Nanobody substitutions at the interface with Spirosoma YoeB

The target is YoeB, a putative mRNA interferase from Spirosoma, and the binder is a 125-residue nanobody. All structures and outcomes here are computed, and none comes from an experiment. Residues are numbered sequentially along each chain, without an antibody numbering scheme.

Target sequence: MRTTRIQPEALEHLSEWATYEPKLLKRIFRILEECCRTPFEGIGKPEALKGDKRGLWSRRITDEHRIVYDVTDSEIIVHALKGHYED

Starting design: QVQLVESGGGSVQAGGSLRLSCAASGYSLSNYVIGWFRQAPGKEREGVAALLAVIDAAYYADSVKGRFTVSLDNAKNTVYLQMNSLKPEDTALYYCAAVPAEYLNLLNEGGYDYWGQGTQVTVSA

The two are predicted to dock like this:
């Protein structure tokens, strides 16, 4: 099972959600926990990103917001928890 | 180096309450993710609760949701696990663990660097 590492920008997004939309934290944590077991399938319509985000994955938090993450052999690396990439 | 010491375990009847403490020395827990884990005899250790101290957010295993609450007292550098409505199946050796906040390893024990020695909780029917 992979471990999770969160980048500074994504940690700022978590802090923002904790302050302004705390109900989303439970969904975000559930998705991240699932990513460690099944990084490419599950909650939030996992999708491989394209273009300049090629190599990264996304999962839906809401219609407006995504979890953007990288998958290595040992880690899930979380790059963003706010906004979404339209490409 | 973080050193963690658990306390507050004991025996209680079903329906009762206990508060576990995890006191840290070395580094402030405010920059850590703090997890509570438990191991019943003959079972694998499992995650119970996690506190992301930097944003004051918590995550709980389904088996304890609504019954357990995790919190931090920054002045005492101590994390608490308040356990209410205890059941016999909550009987276990309880551990606290810590990892720097960038390693967001909620209930995944493999992601924690520092561990306490454990405190026993026994819930009788």

The starting design sits on the target with two loops. CDR3 runs along the N-terminal strand, where binder Glu102 and Leu104 form backbone hydrogen bonds with target Ile6 and Thr4. CDR2 covers a helical surface: binder Ile55 meets target Leu14, Ser15 and Ala18, while binder Leu52, Ala57 and Tyr59 gather around target Phe29.

The first mutant combines L52F in CDR2 with L106F in CDR3, replacing two leucines that rest on target Phe29. It is predicted to bind better and becomes the best design so far. Both phenylalanines keep that contact, and Phe106 also reaches target Leu32 and Glu33. The extra nonpolar coverage may outweigh the loss of hydrogen bonds from binder Tyr59 and Asn108, though neither substitution can be credited alone.

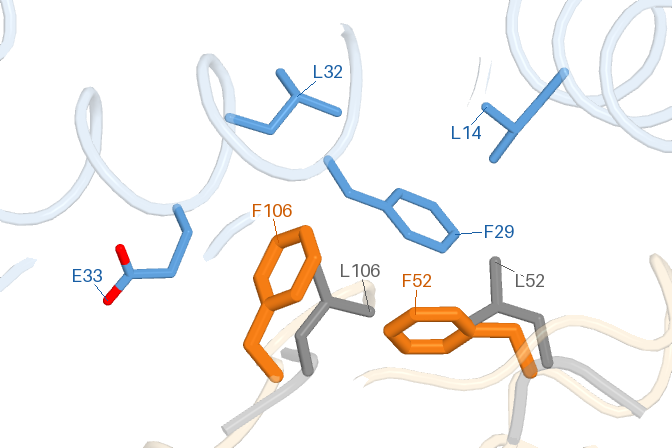
L106F and L52F near target Leu14, Phe29, Leu32 and Glu33, with old side chains gray, new ones orange and target residues blue. These views use one predicted model apiece and draw its polar contacts as dashes; the text follows the consensus of the predictions, so the two can differ.

N105P replaces a CDR3 asparagine that touches target Thr3 and hydrogen-bonds to the backbone of target Thr4. Predicted affinity is essentially unchanged, and the substitution is not kept. Proline only grazes Thr3, so the hydrogen bond seems dispensable, or a stiffer loop compensates for it.

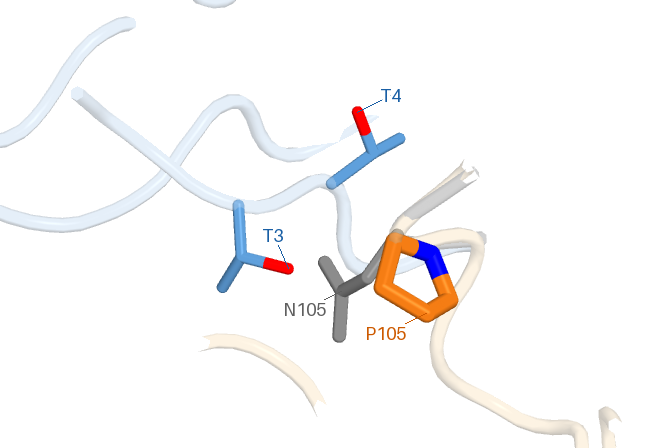
N105P beside target Thr3 and Thr4.

A57I and Y59R change two CDR2 residues lying against target Phe29. The mutant ranks far worse. Ile57 adds target Leu25, and Arg59 trades Phe29 for a salt bridge with target Glu33. Binder Phe52 shifts off Phe29 and Phe106 loses its added contacts, suggesting that the charge pair cannot repay the disturbed packing.

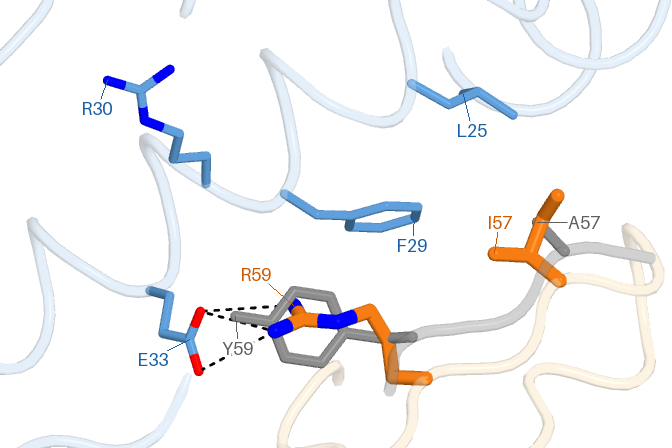
A57I and Y59R with target Leu25, Phe29, Arg30 and Glu33.

Next, Y59R is paired with I55E, which alters the isoleucine over target Leu14 and Ser15. Predicted affinity decreases sharply. No reliable binding position emerges, so new contacts cannot be read, but putting two charges on largely nonpolar surface is plausibly costly.

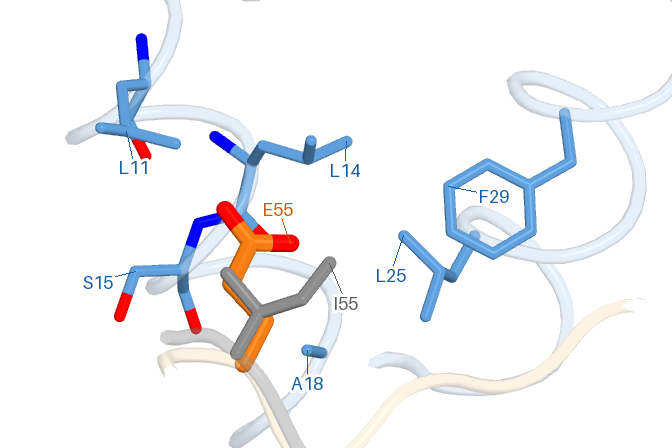
I55E, laid onto the earlier design's pose, near target Leu14, Ser15, Ala18 and Phe29.

E102Q and Y103P change the CDR3 residues that pair with the backbone of target Ile6 and lie against target Arg5, respectively. This mutant is predicted to bind far worse, and its placement is uncertain. Proline may distort the strand pairing, while glutamine removes a negative charge near Arg5.

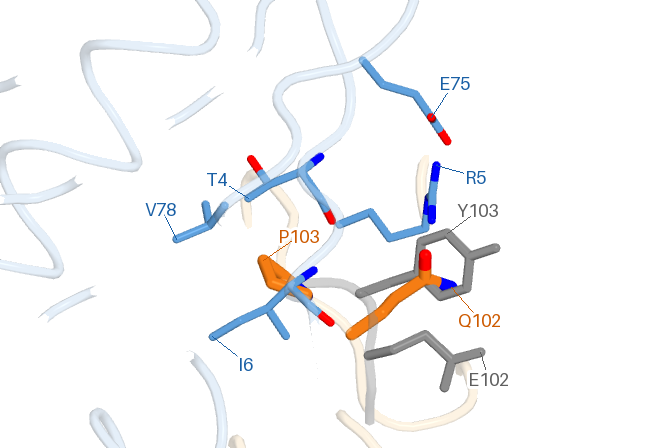
Y103P and E102Q, laid onto the earlier design's pose, near target Thr4, Arg5, Ile6 and Glu75.

V54A and L104F are then combined with N105P. Binder Val54 only brushes target Leu11, Leu104 rests on target Thr4 and Ile6, and Asn105 contacts target Thr3 and Thr4. The mutant ranks better, and all three substitutions carry forward. Phe104 keeps the backbone bond and extends to target Leu11, Leu14 and Phe29, while binder Glu102 gains target Arg5. Ala54 and Pro105 touch little, so the ring spanning strand and helices is the likeliest contributor, though this mutant does not isolate it.

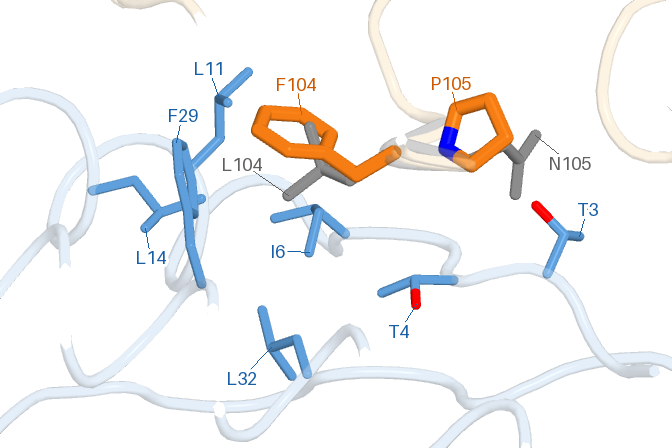
L104F and N105P with target Thr3, Thr4, Ile6, Leu11, Leu14 and Phe29.

F52M and F104L replace the ring on target Phe29 and the ring between strand and helices. Predicted affinity decreases. Met52 still meets Phe29, but Leu104 retains only Phe29 and its backbone bond, and binder Ile55 loses Phe29. Thinner hydrophobic packing is the probable cause.

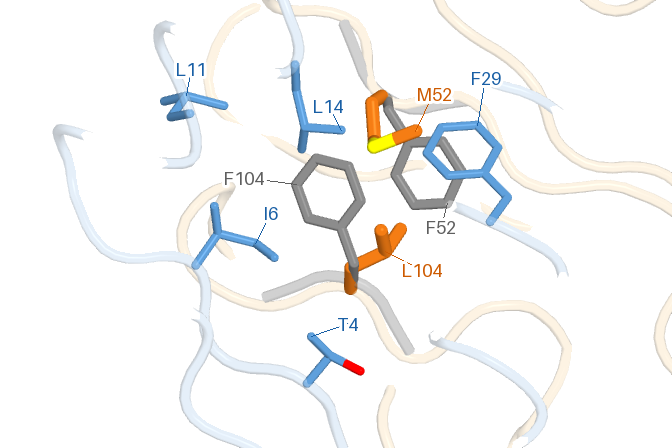
F104L and F52M with target Thr4, Ile6, Leu11, Leu14 and Phe29.

Another mutant joins F104L to F106S and N108G. Binder Phe106 covers target Phe29, Leu32 and Glu33, and Asn108 touches target Met1. It ranks far worse, with no dependable model of the complex. Shrinking three contacting side chains presumably leaves CDR3 too little to hold on with.

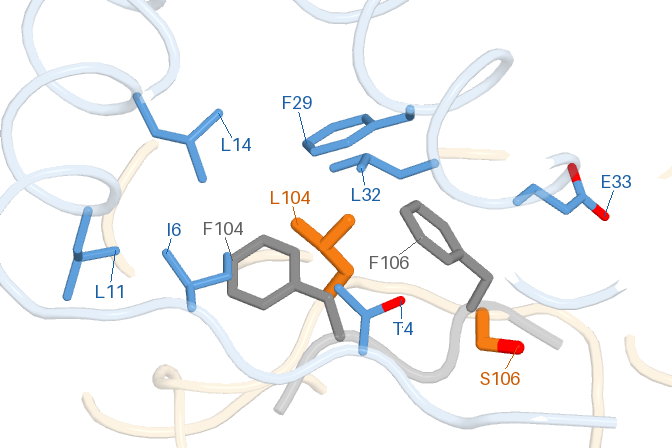
F104L and F106S with target Ile6, Leu14, Phe29, Leu32 and Glu33.

F104L alone changes only the ring that links target Thr4 and Ile6 to Leu11, Leu14 and Phe29. It is predicted to bind worse. Leucine keeps the backbone bond and nearer contacts but misses Leu11 and Phe29, and binder Glu102 loses target Arg5. This isolates a benefit of phenylalanine, probably its longer reach.

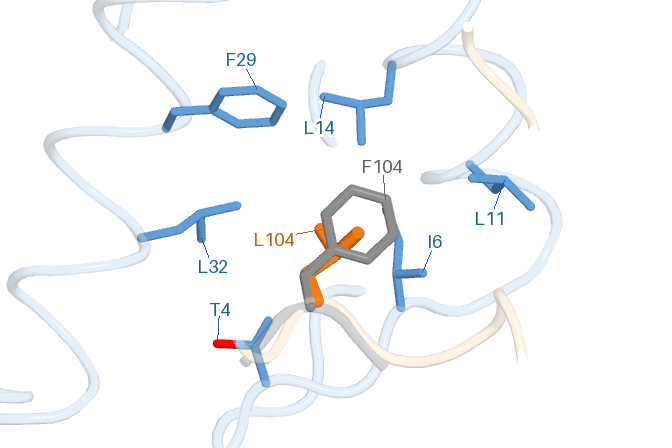
F104L among target Thr4, Ile6, Leu11, Leu14 and Phe29.

F52H and F106W change two rings on target Phe29, and accompanying G111Y changes a CDR3 glycine that skims target Thr3. Predicted affinity decreases greatly. Trp106 adds target Met1, Cys36 and a hydrogen bond to Thr4, and Tyr111 settles on Thr3. However, both His52 and binder Tyr59 leave Phe29, so the new contacts may come at the expense of more valuable ones.

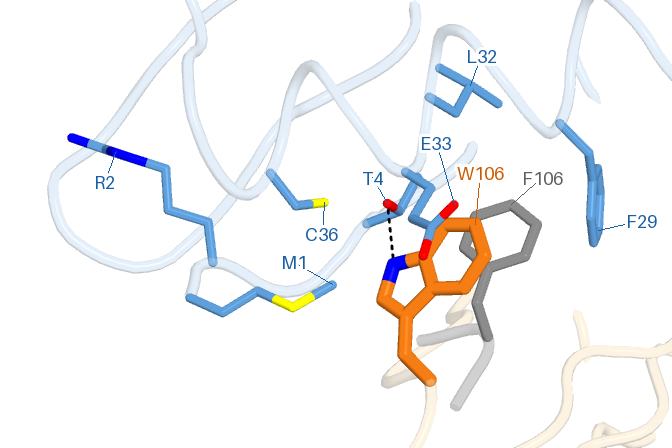
F106W with target Met1, Thr4, Phe29, Leu32, Glu33 and Cys36.

Y59F and Y103F remove the hydroxyls from one tyrosine on target Phe29 and another on target Thr3 and Arg5. The mutant ranks far worse. Both rings stay in contact and only Thr3 is lost, which does little to explain so large a drop.

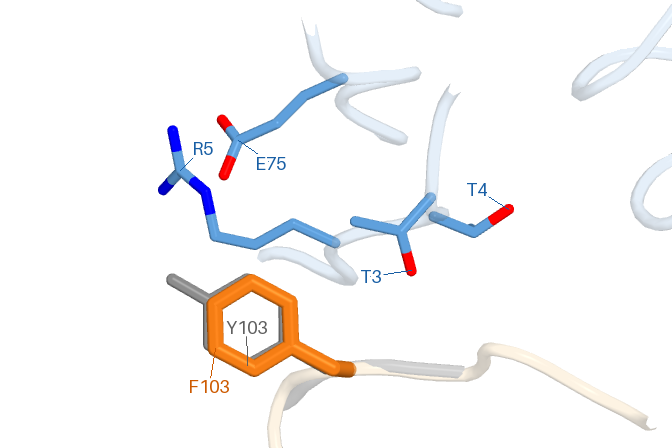
Y103F near target Thr3, Thr4, Arg5 and Glu75.

I55H replaces the isoleucine now touching target Leu14, Ser15 and Phe29. It is predicted to bind far worse. Histidine keeps only Ser15, and binder Phe52 moves from Phe29 toward target Leu11 and Leu14. A flat, polar ring seems a poor fit for this hydrophobic spot.

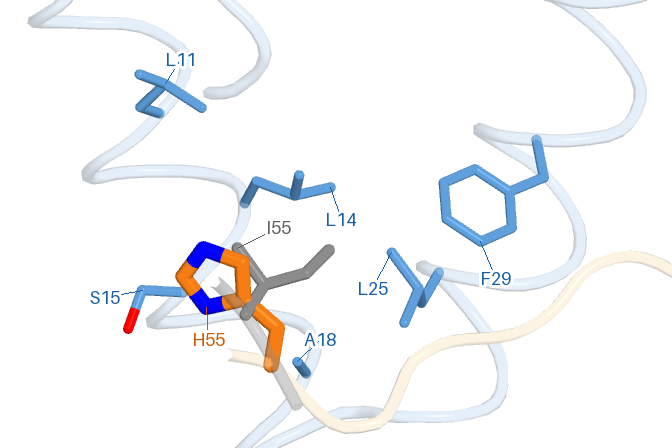
I55H with target Leu11, Leu14, Ser15, Ala18 and Phe29.

D113A changes a CDR3 aspartate with no lasting target contact. The mutant ranks about the same and is set aside. Alanine makes no steady contact either, consistent with a position outside the interface.

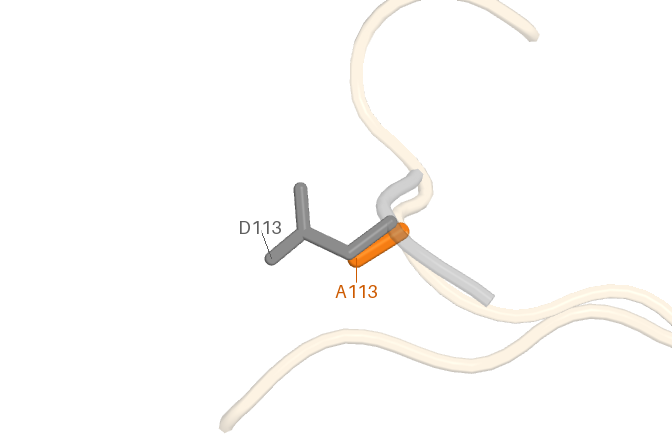
D113A, with no target residue close enough to be drawn.

V33T changes a CDR1 valine that likewise has no lasting target contact. Predicted affinity increases, making this the best design so far. Threonine also stays clear of the target, but binder Ala54 now meets target Leu11. An indirect adjustment of CDR2 is possible, though the contacts do not establish the cause.

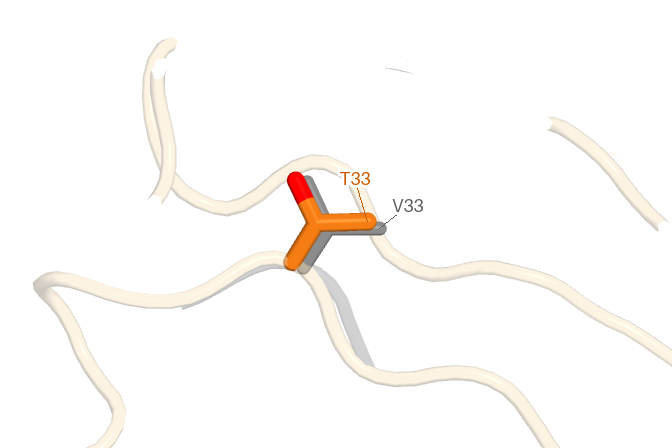
V33T, with no target residue near enough to show.

A57M and Y103E replace the alanine on target Phe29 and the tyrosine on target Thr3 and Arg5. The mutant ranks far worse. Met57 goes to target Leu25 instead, and binder Tyr59 also loses Phe29. Glu103 forms a salt bridge with Arg5 but lies near the negative target Glu75, so repulsion and lost packing may both contribute.

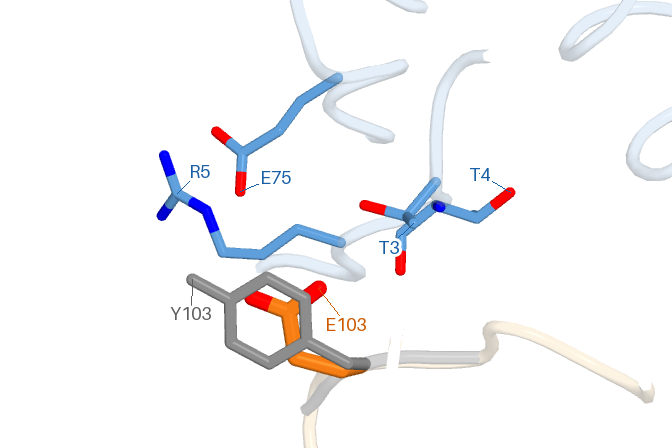
Y103E with target Thr3, Thr4, Arg5 and Glu75.

I55Y alters the residue spanning target Leu14, Ser15, Ala18 and Phe29. Predicted affinity decreases steeply. Tyrosine misses Phe29, and binder Ala54, Tyr59 and Tyr103 each lose a contact. As with histidine, a ring appears to fit less well than the branched aliphatic chain.

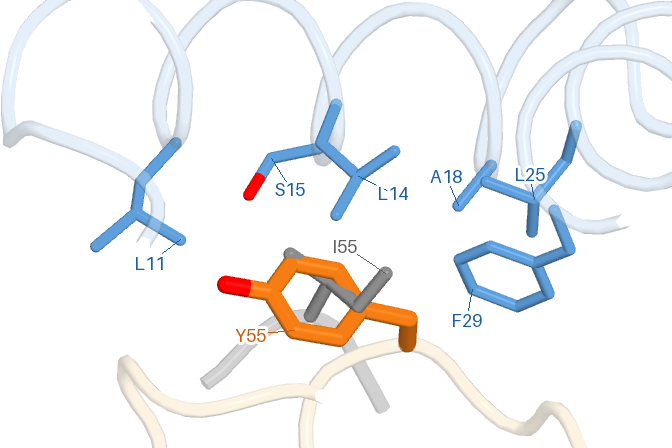
I55Y with target Leu11, Leu14, Ser15, Ala18 and Phe29.

Y103H and F104S change the neighboring rings on target Arg5 and between strand and helices. This mutant is predicted to bind far worse. His103 makes only glancing contacts, and Ser104 keeps the backbone bond but loses target Leu11, Leu14 and Phe29. Strand pairing apparently cannot make up for the missing side-chain packing.

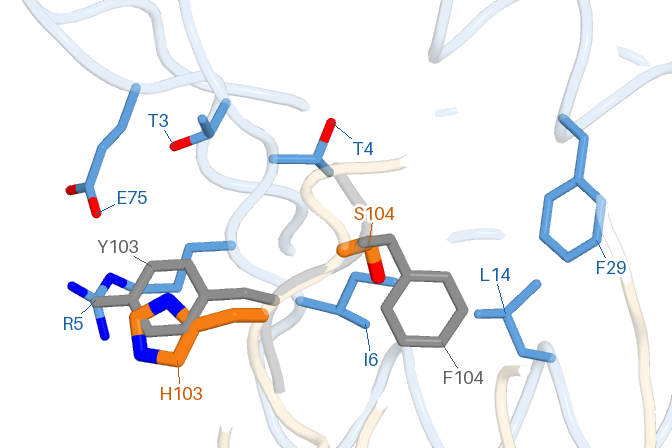
F104S and Y103H with target Thr4, Arg5, Ile6, Leu14, Phe29 and Glu75.

F106Y and N108F replace the ring on target Phe29, Leu32 and Glu33 and the asparagine on target Met1. The mutant ranks far worse. Phe108 gains no new partner, Tyr106 loses Leu32, and binder Tyr59 comes off Phe29. The added hydroxyl may suit that nonpolar surface poorly, or the bulk at 108 may displace the loop.

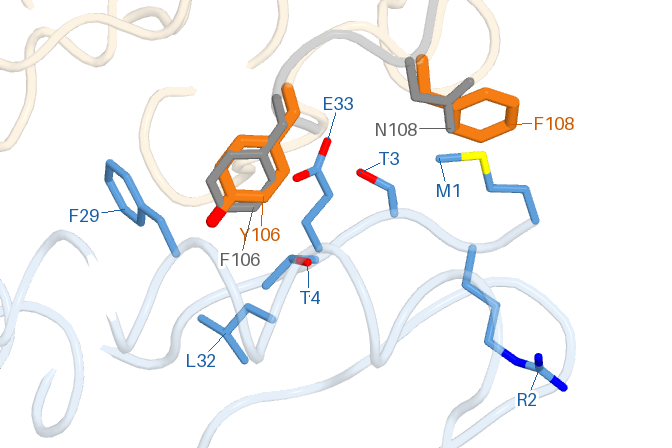
F106Y and N108F with target Met1, Thr4, Phe29, Leu32 and Glu33.

Y103R and N108Q change the residues on target Thr3 and Arg5 and on target Met1. Predicted affinity decreases greatly. Gln108 adds a hydrogen bond to the backbone of target Arg2, but Arg103 places a positive charge beside Arg5, a likely source of repulsion.

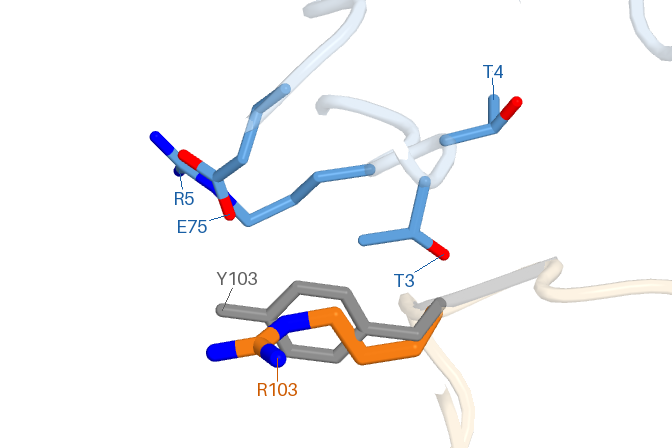
Y103R with target Thr3, Thr4, Arg5 and Glu75.

The best design overall carries V33T, L52F, V54A, L104F, N105P and L106F. It ranks far better than the start, and its interface is modelled with confidence.

Final design: QVQLVESGGGSVQAGGSLRLSCAASGYSLSNYTIGWFRQAPGKEREGVAALFAAIDAAYYADSVKGRFTVSLDNAKNTVYLQMNSLKPEDTALYYCAAVPAEYFPFLNEGGYDYWGQGTQVTVSA

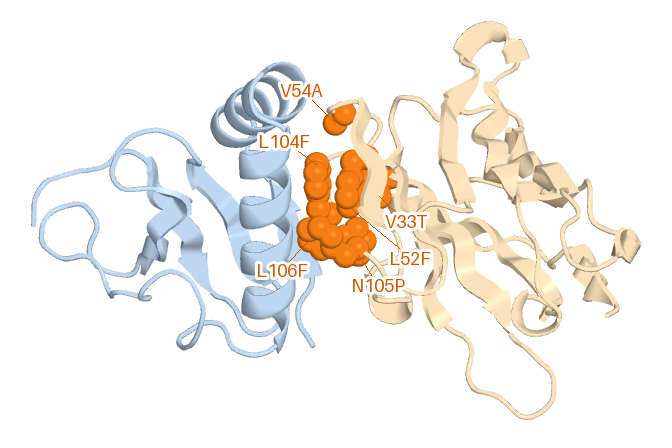
The whole final complex, with the target pale blue, the binder pale orange and side chains that differ from the start as orange spheres.

Against this target, the predictions favor backbone pairing with the N-terminal strand, through binder positions 102 and 104, together with close packing around target Phe29. Phenylalanine at 104 and isoleucine at 55 have the clearest support, from single substitutions. Phenylalanines at 52 and 106, a small alanine at 57 and tyrosines at 59 and 103 complete the favored surface, although these were only changed in combinations. Threonine at 33 helps without direct contact, while 105 and 113 tolerate the changes tried.

The predictions disfavor rings at 55, smaller side chains at 104 and combinations that pull CDR2 off Phe29. They also disfavor mutants with either charge at 103, which lies near both target Arg5 and Glu75. New salt bridges and hydrogen bonds do not rescue predicted affinity where the hydrophobic packing is disturbed.